Refining a nanobody against a bacterial cupin protein

A tryptophan on a loop is the most distinctive residue of this site on a bacterial cupin type-2 domain-containing protein. The rest of the site mixes hydrophobic, basic and polar side chains from strands and further loops. The structures and effects described here are all model predictions, untested by experiment.

Target sequence: MEIIKMDQLKGTERWEGITVKKILKNEDTQVMNLVLQPGDKVPEHSVPVNVFFYIVEGKGTLRIGDEKKVVEAKDIIPCTPNTKMSLQADQGEKFVVLNIKTPSL

Starting nanobody: EVQLQASGGGLVQAGGSLRLSCAASRSVSWALSLGWYRQAPGKQRELVASIANDGSTNYPDSVKGRFAISRDNAENTVYLQMNSLKPEDTAVYYCNTLLDYWNEFWGQGTQVTVSS

In silico complex, binder last:
Amino acid sequence: MEIIKMDQLKGTERWEGITVKKILKNEDTQVMNLVLQPGDKVPEHSVPVNVFFYIVEGKGTLRIGDEKKVVEAKDIIPCTPNTKMSLQADQGEKFVVLNIKTPSL
Amino acid sequence: EVQLQASGGGLVQAGGSLRLSCAASRSVSWALSLGWYRQAPGKQRELVASIANDGSTNYPDSVKGRFAISRDNAENTVYLQMNSLKPEDTAVYYCNTLLDYWNEFWGQGTQVTVSS
């Protein structure tokens, strides 16, 4: 049984300040852990597959299509294919999410 | 898979201009970002310009005001307009597409040489 411990992964810091941890990827599933510092943003984009987010830690704002909501730890937010999405961490703390795609890109 | 083909490099005198093009093998209009990077001999590859899906752009201070990234979604092409070129802009220039933070693809480089 393989156990992946997110806190033991170093990840890669992007020029935007976001840390990306590649958790797992096969044909059916892609899982990333995104670590946003206070106020960081993932710009608006879309993908041609189903997506959902699981909020690991903190608070932030997700925009899915035309809807914008504040989300917090333990929330799950689905996003259907080709729907625009963006993320922004609150100013007060880190915003840590899983991004799950099915199938993989 | 996205295949990227960069072109438009060459030799130019300081103060001159060049326009780089990067053609994608398929649509990248939905991607998280498209970008241009450069690598001079003995240096690490560095961001030169990026354009996000919403059209917002980012430039390091070293090129801000002189370089402009743009895209043509109908032609699946990303451009870099380089004006007021300096000898320190001499490098191999690479285009890239970031579909998401995991799926990043790179073109072959195109050499830009700026003479004094």

Numbering is sequential along each chain and follows no antibody scheme. At the start, the binder's CDR3 lay against the target's strands, CDR1 met the loop around Pro43 to Pro48, and CDR2 reached both that loop and the tryptophan, Trp15. Each variant was compared with its parent sequence, the best design up to that point.

The first variant combined A52T, L98R, W102Y and E104D. Binder Ala52 had touched target Pro43, Leu98 and Glu104 had met target Arg14, and Trp102 had rested on target Lys22, Leu24, Lys25, Gln30 and Met32. Computed binding went down. The nanobody shifted, with Tyr102 moving toward target Val20, Leu34 and Val42 and hydrogen bonding to His45. Asp104 kept the salt bridge to Arg14, while Arg98 only grazed that residue, perhaps because like charges repel.

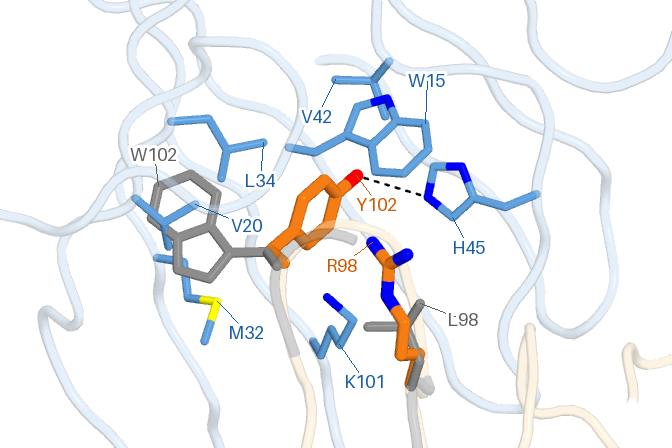
W102Y and L98R near target Trp15, Val20 and His45, with the old binder laid onto the new pose, old side chains gray, new ones orange and target residues blue. In every panel, a dashed line is a polar contact in that particular model; the text follows the consensus of the predictions, so the two can differ.

N53S shortened a CDR2 residue that had leaned on target His45. Predicted binding was essentially unchanged, and the mutation was not kept. Ser53 hydrogen bonded to the backbone of target Glu44, apparently an even trade.

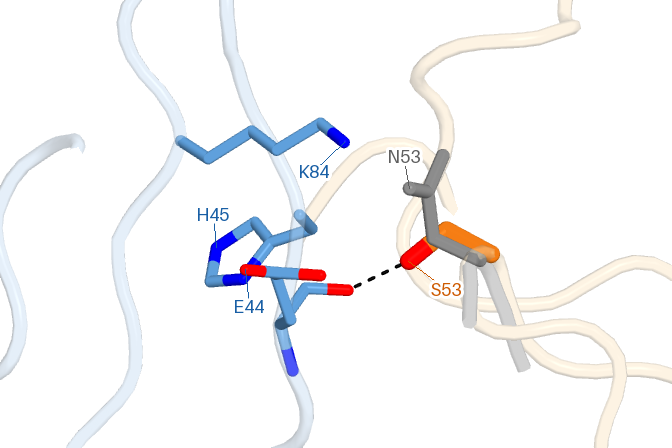
N53S beside target Glu44, His45 and Lys84.

Next came W30F, L34R, L98M and N103D. Binder Trp30 had covered target Val47, Pro48 and Leu105, Leu98 had touched Arg14, and Asn103 had hydrogen bonded to Lys25 and Gln30; the binder's Leu34 had no stable contact. This variant was predicted to bind more weakly. Phe30 kept the same partners and Asp103 formed salt bridges with target Lys25 and Lys101, but Met98 lost Arg14, and a shift in pose cost binder residues 32, 52 and 53 contacts at Pro43 or His45. New salt bridges need not repay losses elsewhere.

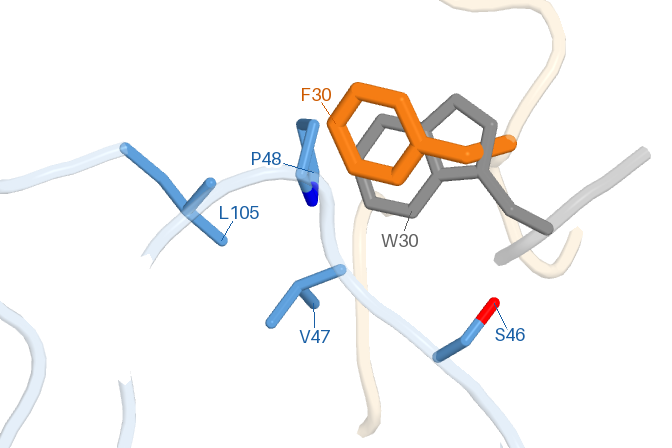
W30F against target Val47, Pro48 and Leu105.

N53Y and Y101W enlarged two residues: binder Asn53, on target His45, and Tyr101, set among target Arg14, Val20, Leu34 and Val42. The calculation strongly disfavored the pair. It gave no reliable placement for the nanobody, so crowding is only a possible explanation.

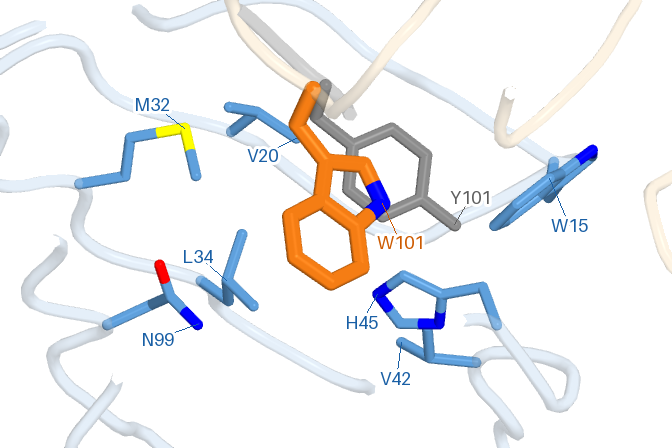
Y101W with target Val20, Leu34 and Val42.

N103D was then made alone, putting a charge on the binder side chain that hydrogen bonded to target Lys25 and Gln30. Computed binding fell sharply. Asp103 held only Gln30, without the salt bridges it had formed in combination, and the pose shifted, loosening the hold on target Pro43. Asparagine can donate as well as accept hydrogen bonds, which may matter more here than complementing the nearby lysines.

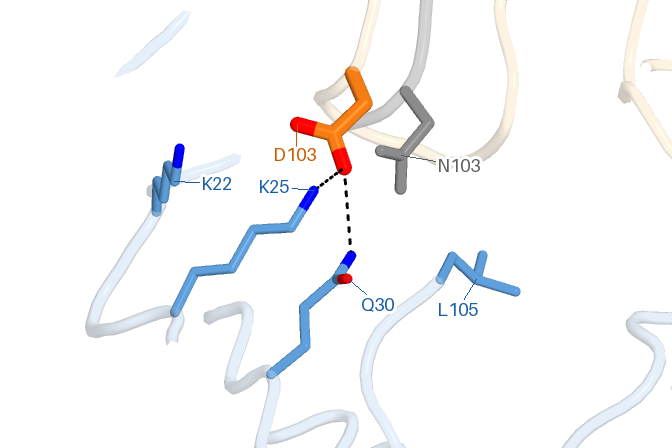
N103D near target Lys25, Gln30 and Leu105.

Another variant carried V28T, N53L, W102L and N103D. Binder Val28 had no lasting contact, Asn53 had met target His45, and Trp102 and Asn103 had shared the surface around target Lys25 and Gln30. It was expected to be a much weaker binder. No dependable pose emerged, so the loss could not be traced to particular contacts.

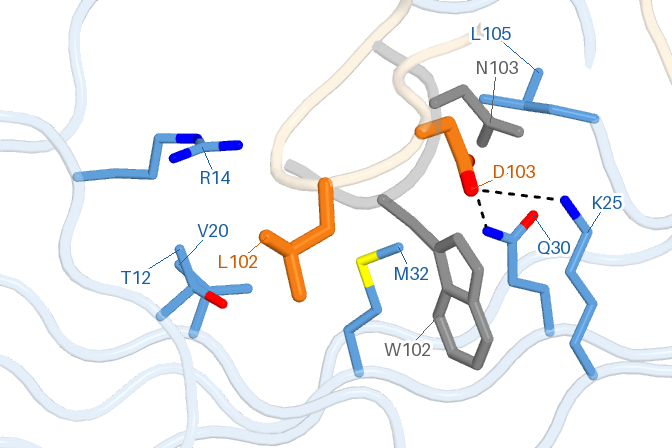
W102L and N103D with target Lys25, Gln30 and Met32.

W30F and L98E changed the binder tryptophan lying on target Val47, Pro48 and Leu105 and the leucine beside target Arg14. Computed binding went up, and this became the parent sequence. Glu98 took over the salt bridge to Arg14 from Glu104, and the backbone of Phe30 hydrogen bonded to that of target Ser46. In CDR2, Asn53 traded target His45 for the Glu44 backbone, and Asp54 paired with target Lys41. An acid facing Arg14 plausibly helped where arginine and methionine had engaged poorly, although neither mutation was tested alone.

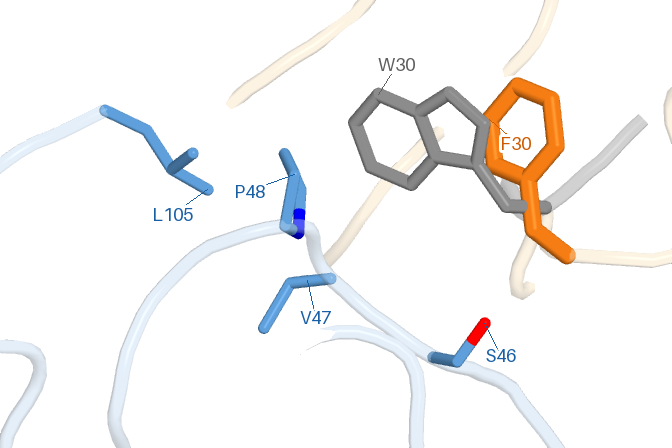
W30F beside target Ser46, Val47 and Pro48.

On this parent sequence, W102Y put a smaller ring in place of the binder tryptophan spanning target Lys22, Leu24, Lys25, Gln30 and Met32. The variant was predicted to bind far more weakly. It adopted a different pose, with Tyr102 on target Val20, Leu34 and Val42, formerly the partners of Tyr101, and hydrogen bonded to target His45 and Asn99. The broad indole probably helps keep CDR3 in register.

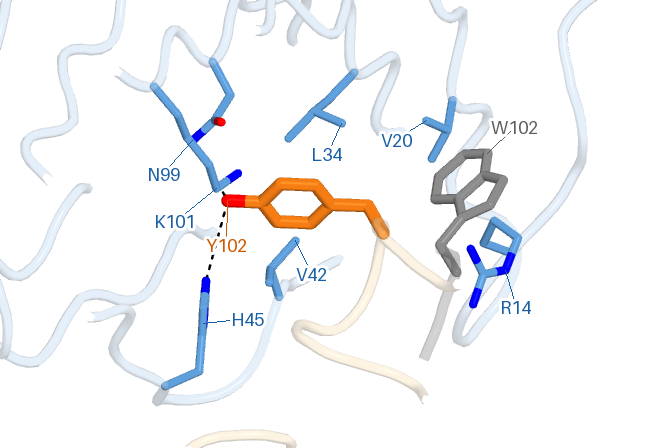
W102Y among target Val20, Leu34, His45 and Asn99, with the old binder laid onto the new pose.

N58Y replaced a CDR2 asparagine that touched target Trp15. The calculation favored it, and it was carried forward. Tyr58 lay against Trp15, and the binder's framework Leu47 also came into contact with that ring. An aromatic side chain offers a tryptophan more flat surface than a small amide does, which likely explains the gain.

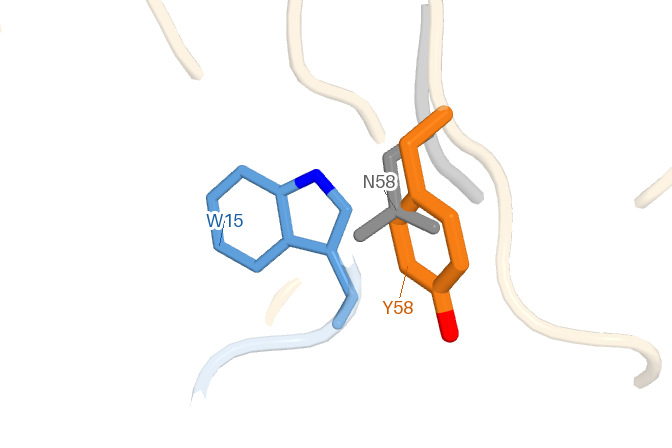
N58Y next to target Trp15.

S29W, D54Q, Y101T and W102Y were introduced together. Binder Ser29 had no regular partner, Asp54 had paired with target Lys41, and the two aromatics had covered the target's strands. Predicted binding dropped steeply. The model could not settle on a pose, plausibly because a salt bridge and both central rings were altered at once.

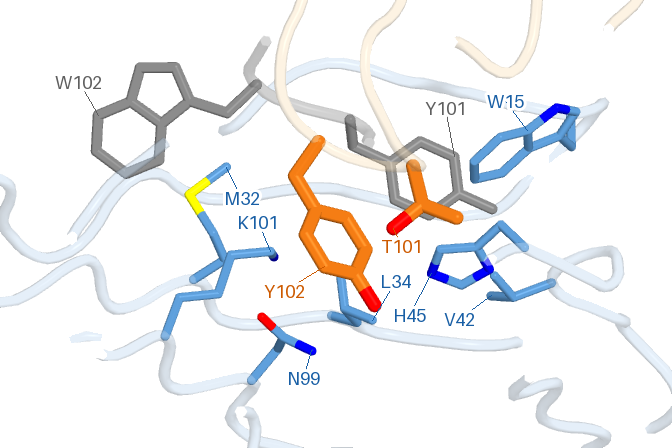
W102Y and Y101T with target Met32, Leu34 and Val42.

The next set was S29T, L32I, S50M and D100G. Binder Ser29 was free of steady contacts, Leu32 had touched target Pro43 and His45, and Ser50 had touched Trp15. Asp100 had joined target Gln30 by a hydrogen bond and Lys101 by a salt bridge, while resting on Met32. The result was expected to be a far weaker binder. Gly100 lost all of those interactions, Ile32 kept only His45, and the bridge from Asp54 to target Lys41 broke, though Met50 stayed on Trp15. Losing the Asp100 side chain is a likely cause, but it was not isolated.

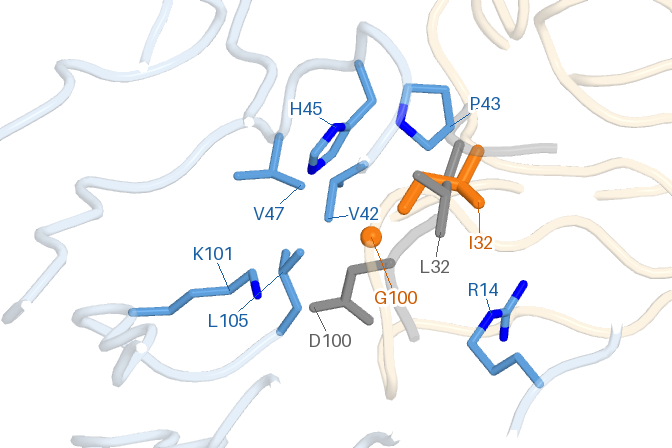
L32I and D100G near target Pro43, His45 and Lys101.

N53S was tried again, now that binder Asn53 bonded to the backbone of target Glu44. Computed binding stayed about level, and the parent sequence was retained. Serine made the same bond, suggesting that either small polar residue serves, although binder Leu47 slipped off Trp15.

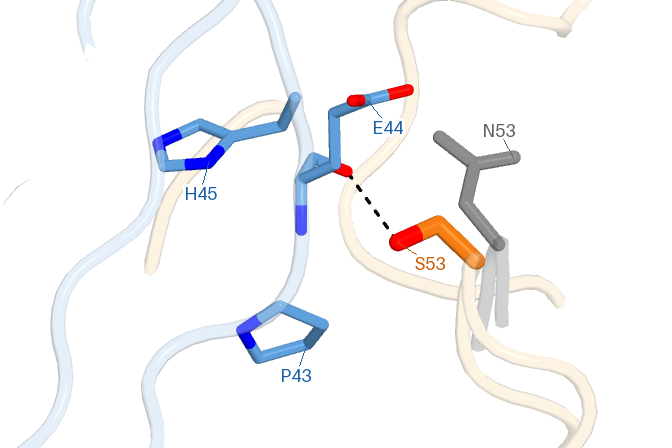
N53S alongside target Pro43, Glu44 and His45.

V28L, L34T, N53S and L99V followed. Binder Val28 and Leu34 had no persistent contacts, Asn53 held the target's Glu44 backbone, and Leu99 lay on target Val47 and Leu105. This variant was predicted to bind more tightly and became the parent sequence. Leu28 and Thr34 still had no steady partners, Ser53 kept the backbone bond, and Val99 only brushed the target. These contacts do not explain the improvement.

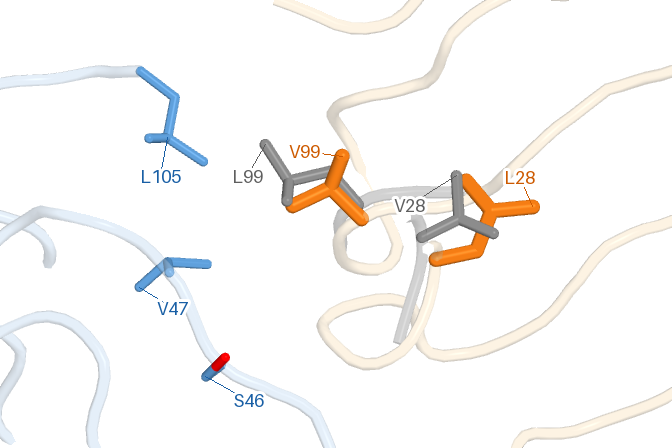
L99V and V28L with target Ser46, Val47 and Leu105.

S53V and N103T placed branched side chains where binder Ser53 had bonded to target Glu44 and Asn103 to target Lys25 and Gln30. Computed binding went down a long way. Both new residues merely skimmed those partners, and binder Asp100 left target Met32. Valine has no hydroxyl and threonine may lack the reach of asparagine, so the missing hydrogen bonds probably mattered.

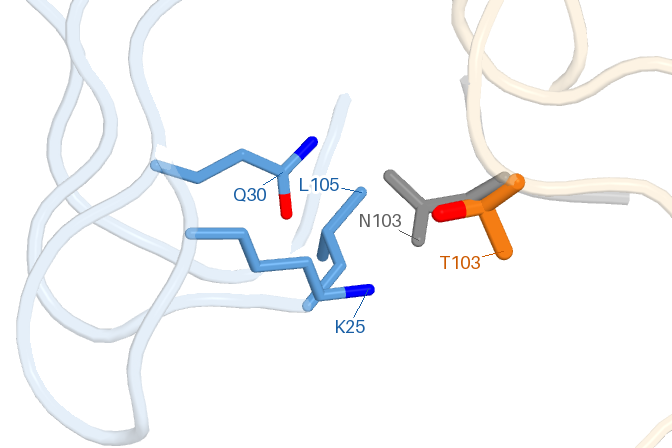
N103T by target Lys25, Gln30 and Leu105.

S53I, D54Y, Y101V and N103T altered the binder's links to, respectively, target Glu44, Lys41, the hydrophobic patch around Val20, and Lys25 with Gln30. The combination was heavily disfavored by the calculation. With no trustworthy pose, the effects of the four mutations could not be separated.

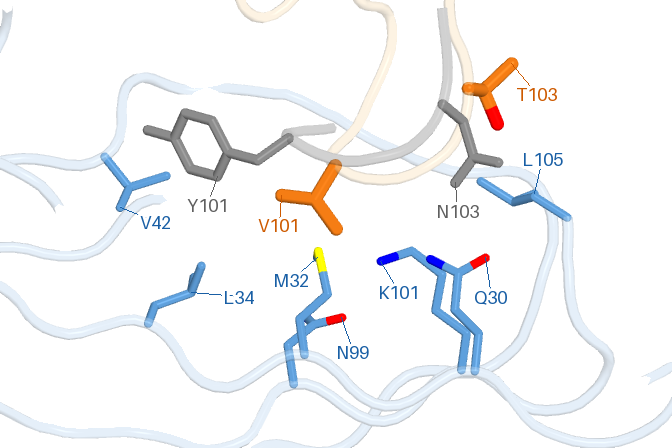
Y101V and N103T near target Gln30, Leu34 and Val42, with the variant laid onto the earlier design's pose.

V99S and Y101W changed the binder's lightly engaged Val99 and the tyrosine nestled among target Arg14, Val20, Leu34 and Val42. Much weaker binding was predicted. Trp101 kept those neighbors and added Ile18, yet binder Leu47 lost target Trp15, and Ser29 lost a backbone hydrogen bond to target Lys84 present in the parent sequence. The larger ring may have fitted at the expense of distant contacts, though V99S could have contributed.

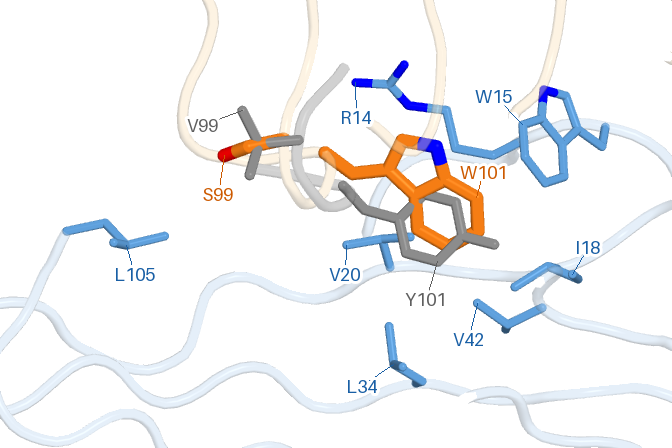
Y101W and V99S with target Ile18, Val20, Leu34 and Leu105.

S29A, F30L, D100Y and Y101Q involved two binder loops. Ser29 and Phe30 had made backbone bonds with target Lys84 and Ser46, Asp100 had paired with target Lys101, and Tyr101 had covered the Val20 patch. Computed binding decreased greatly. The pose was too uncertain to interpret, although removing both a charge pair and hydrophobic packing would plausibly be costly.

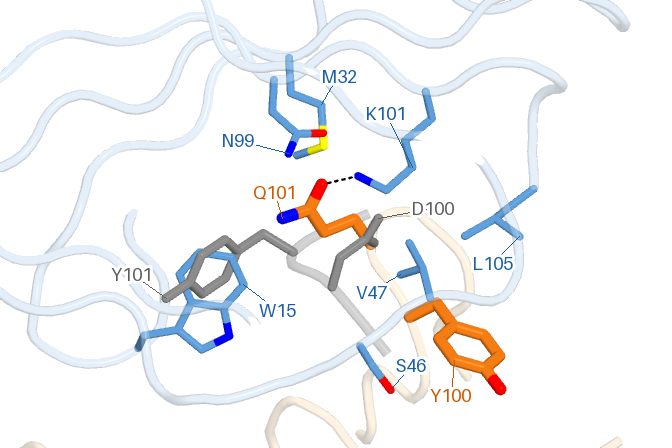
Y101Q and D100Y near target Met32, Asn99 and Lys101.

F30L, A52I, S53A and Y101T replaced binder residues that had, in turn, bonded to target Ser46, grazed Pro43, bonded to Glu44 and covered the Val20 patch. The variant was expected to bind much more weakly. Leu30 preserved the backbone bond, but Ile52 had no stable partner and Ala53 lost its hydrogen bond. Thr101 reached only target Trp15 and Val20, while binder Leu47 and Tyr58 left Trp15. Threonine seems too small for the patch, though it cannot be blamed alone.

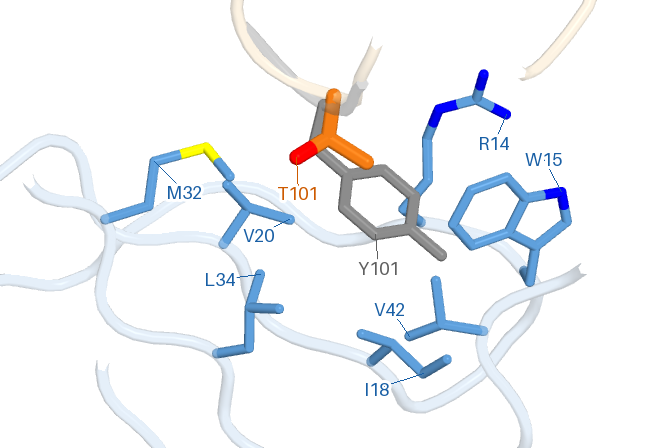
Y101T among target Trp15, Val20, Leu34 and Val42.

W102L alone put an aliphatic side chain where the binder's indole had stretched across target Lys22, Leu24, Lys25, Gln30 and Met32. The calculation strongly disfavored it. Leu102 touched target Val20, Lys22 and Met32 but missed the rest, and the binder also lost the links from Asp100 to Gln30, Ser29 to Lys84 and Leu47 to Trp15. As with tyrosine, a smaller side chain apparently could not span this surface.

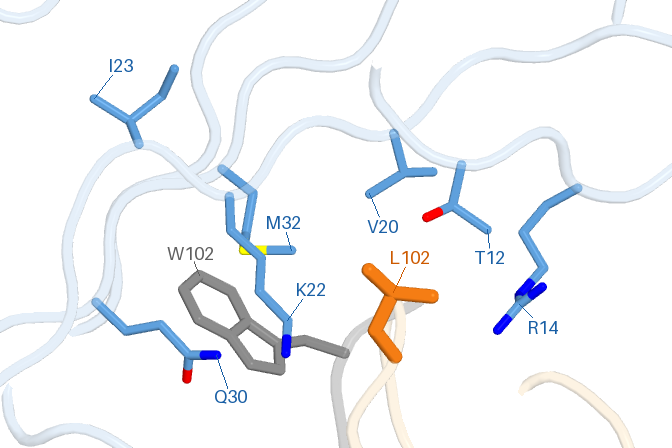
W102L against target Val20, Lys22, Gln30 and Met32.

The best design overall carried W30F and L98E, then N58Y, and then V28L, L34T, N53S and L99V. It was predicted to bind far more tightly than the starting nanobody, with a confidently modelled interface.

Final sequence: EVQLQASGGGLVQAGGSLRLSCAASRSLSFALSTGWYRQAPGKQRELVASIASDGSTYYPDSVKGRFAISRDNAENTVYLQMNSLKPEDTAVYYCNTEVDYWNEFWGQGTQVTVSS

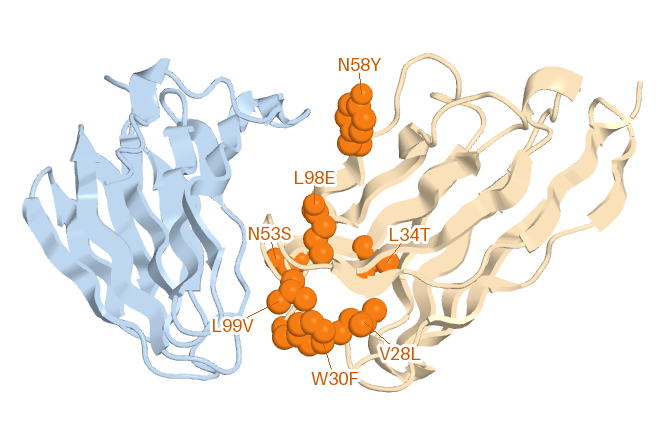
The whole final complex, with the target pale blue, the binder pale orange and side chains that differ from the start shown as orange spheres.

Against this target, the predictions favor an interface carried by binder residues 100 to 103. They favor aspartate at 100 for target Lys101 and Gln30, tyrosine at 101 for the Val20, Leu34 and Val42 patch, tryptophan at 102 for the surface from Lys22 to Met32, and a neutral amide at 103 for Lys25 and Gln30. Single mutations support the choices at 102 and 103, whereas the evidence at 100 and 101 comes from combinations.

Around that core, the calculations favor an aromatic ring at binder position 58 against target Trp15 and a small hydrogen-bonding residue at 53 for the Glu44 backbone. The favored designs also had acids at 98 and 54 facing target Arg14 and Lys41, and Phe30 with its backbone bonded to target Ser46. The predictions argue against shrinking Trp102, resizing Tyr101, removing the Asp100 side chain or charging Asn103, and against accepting a new local contact that comes with lost contacts elsewhere.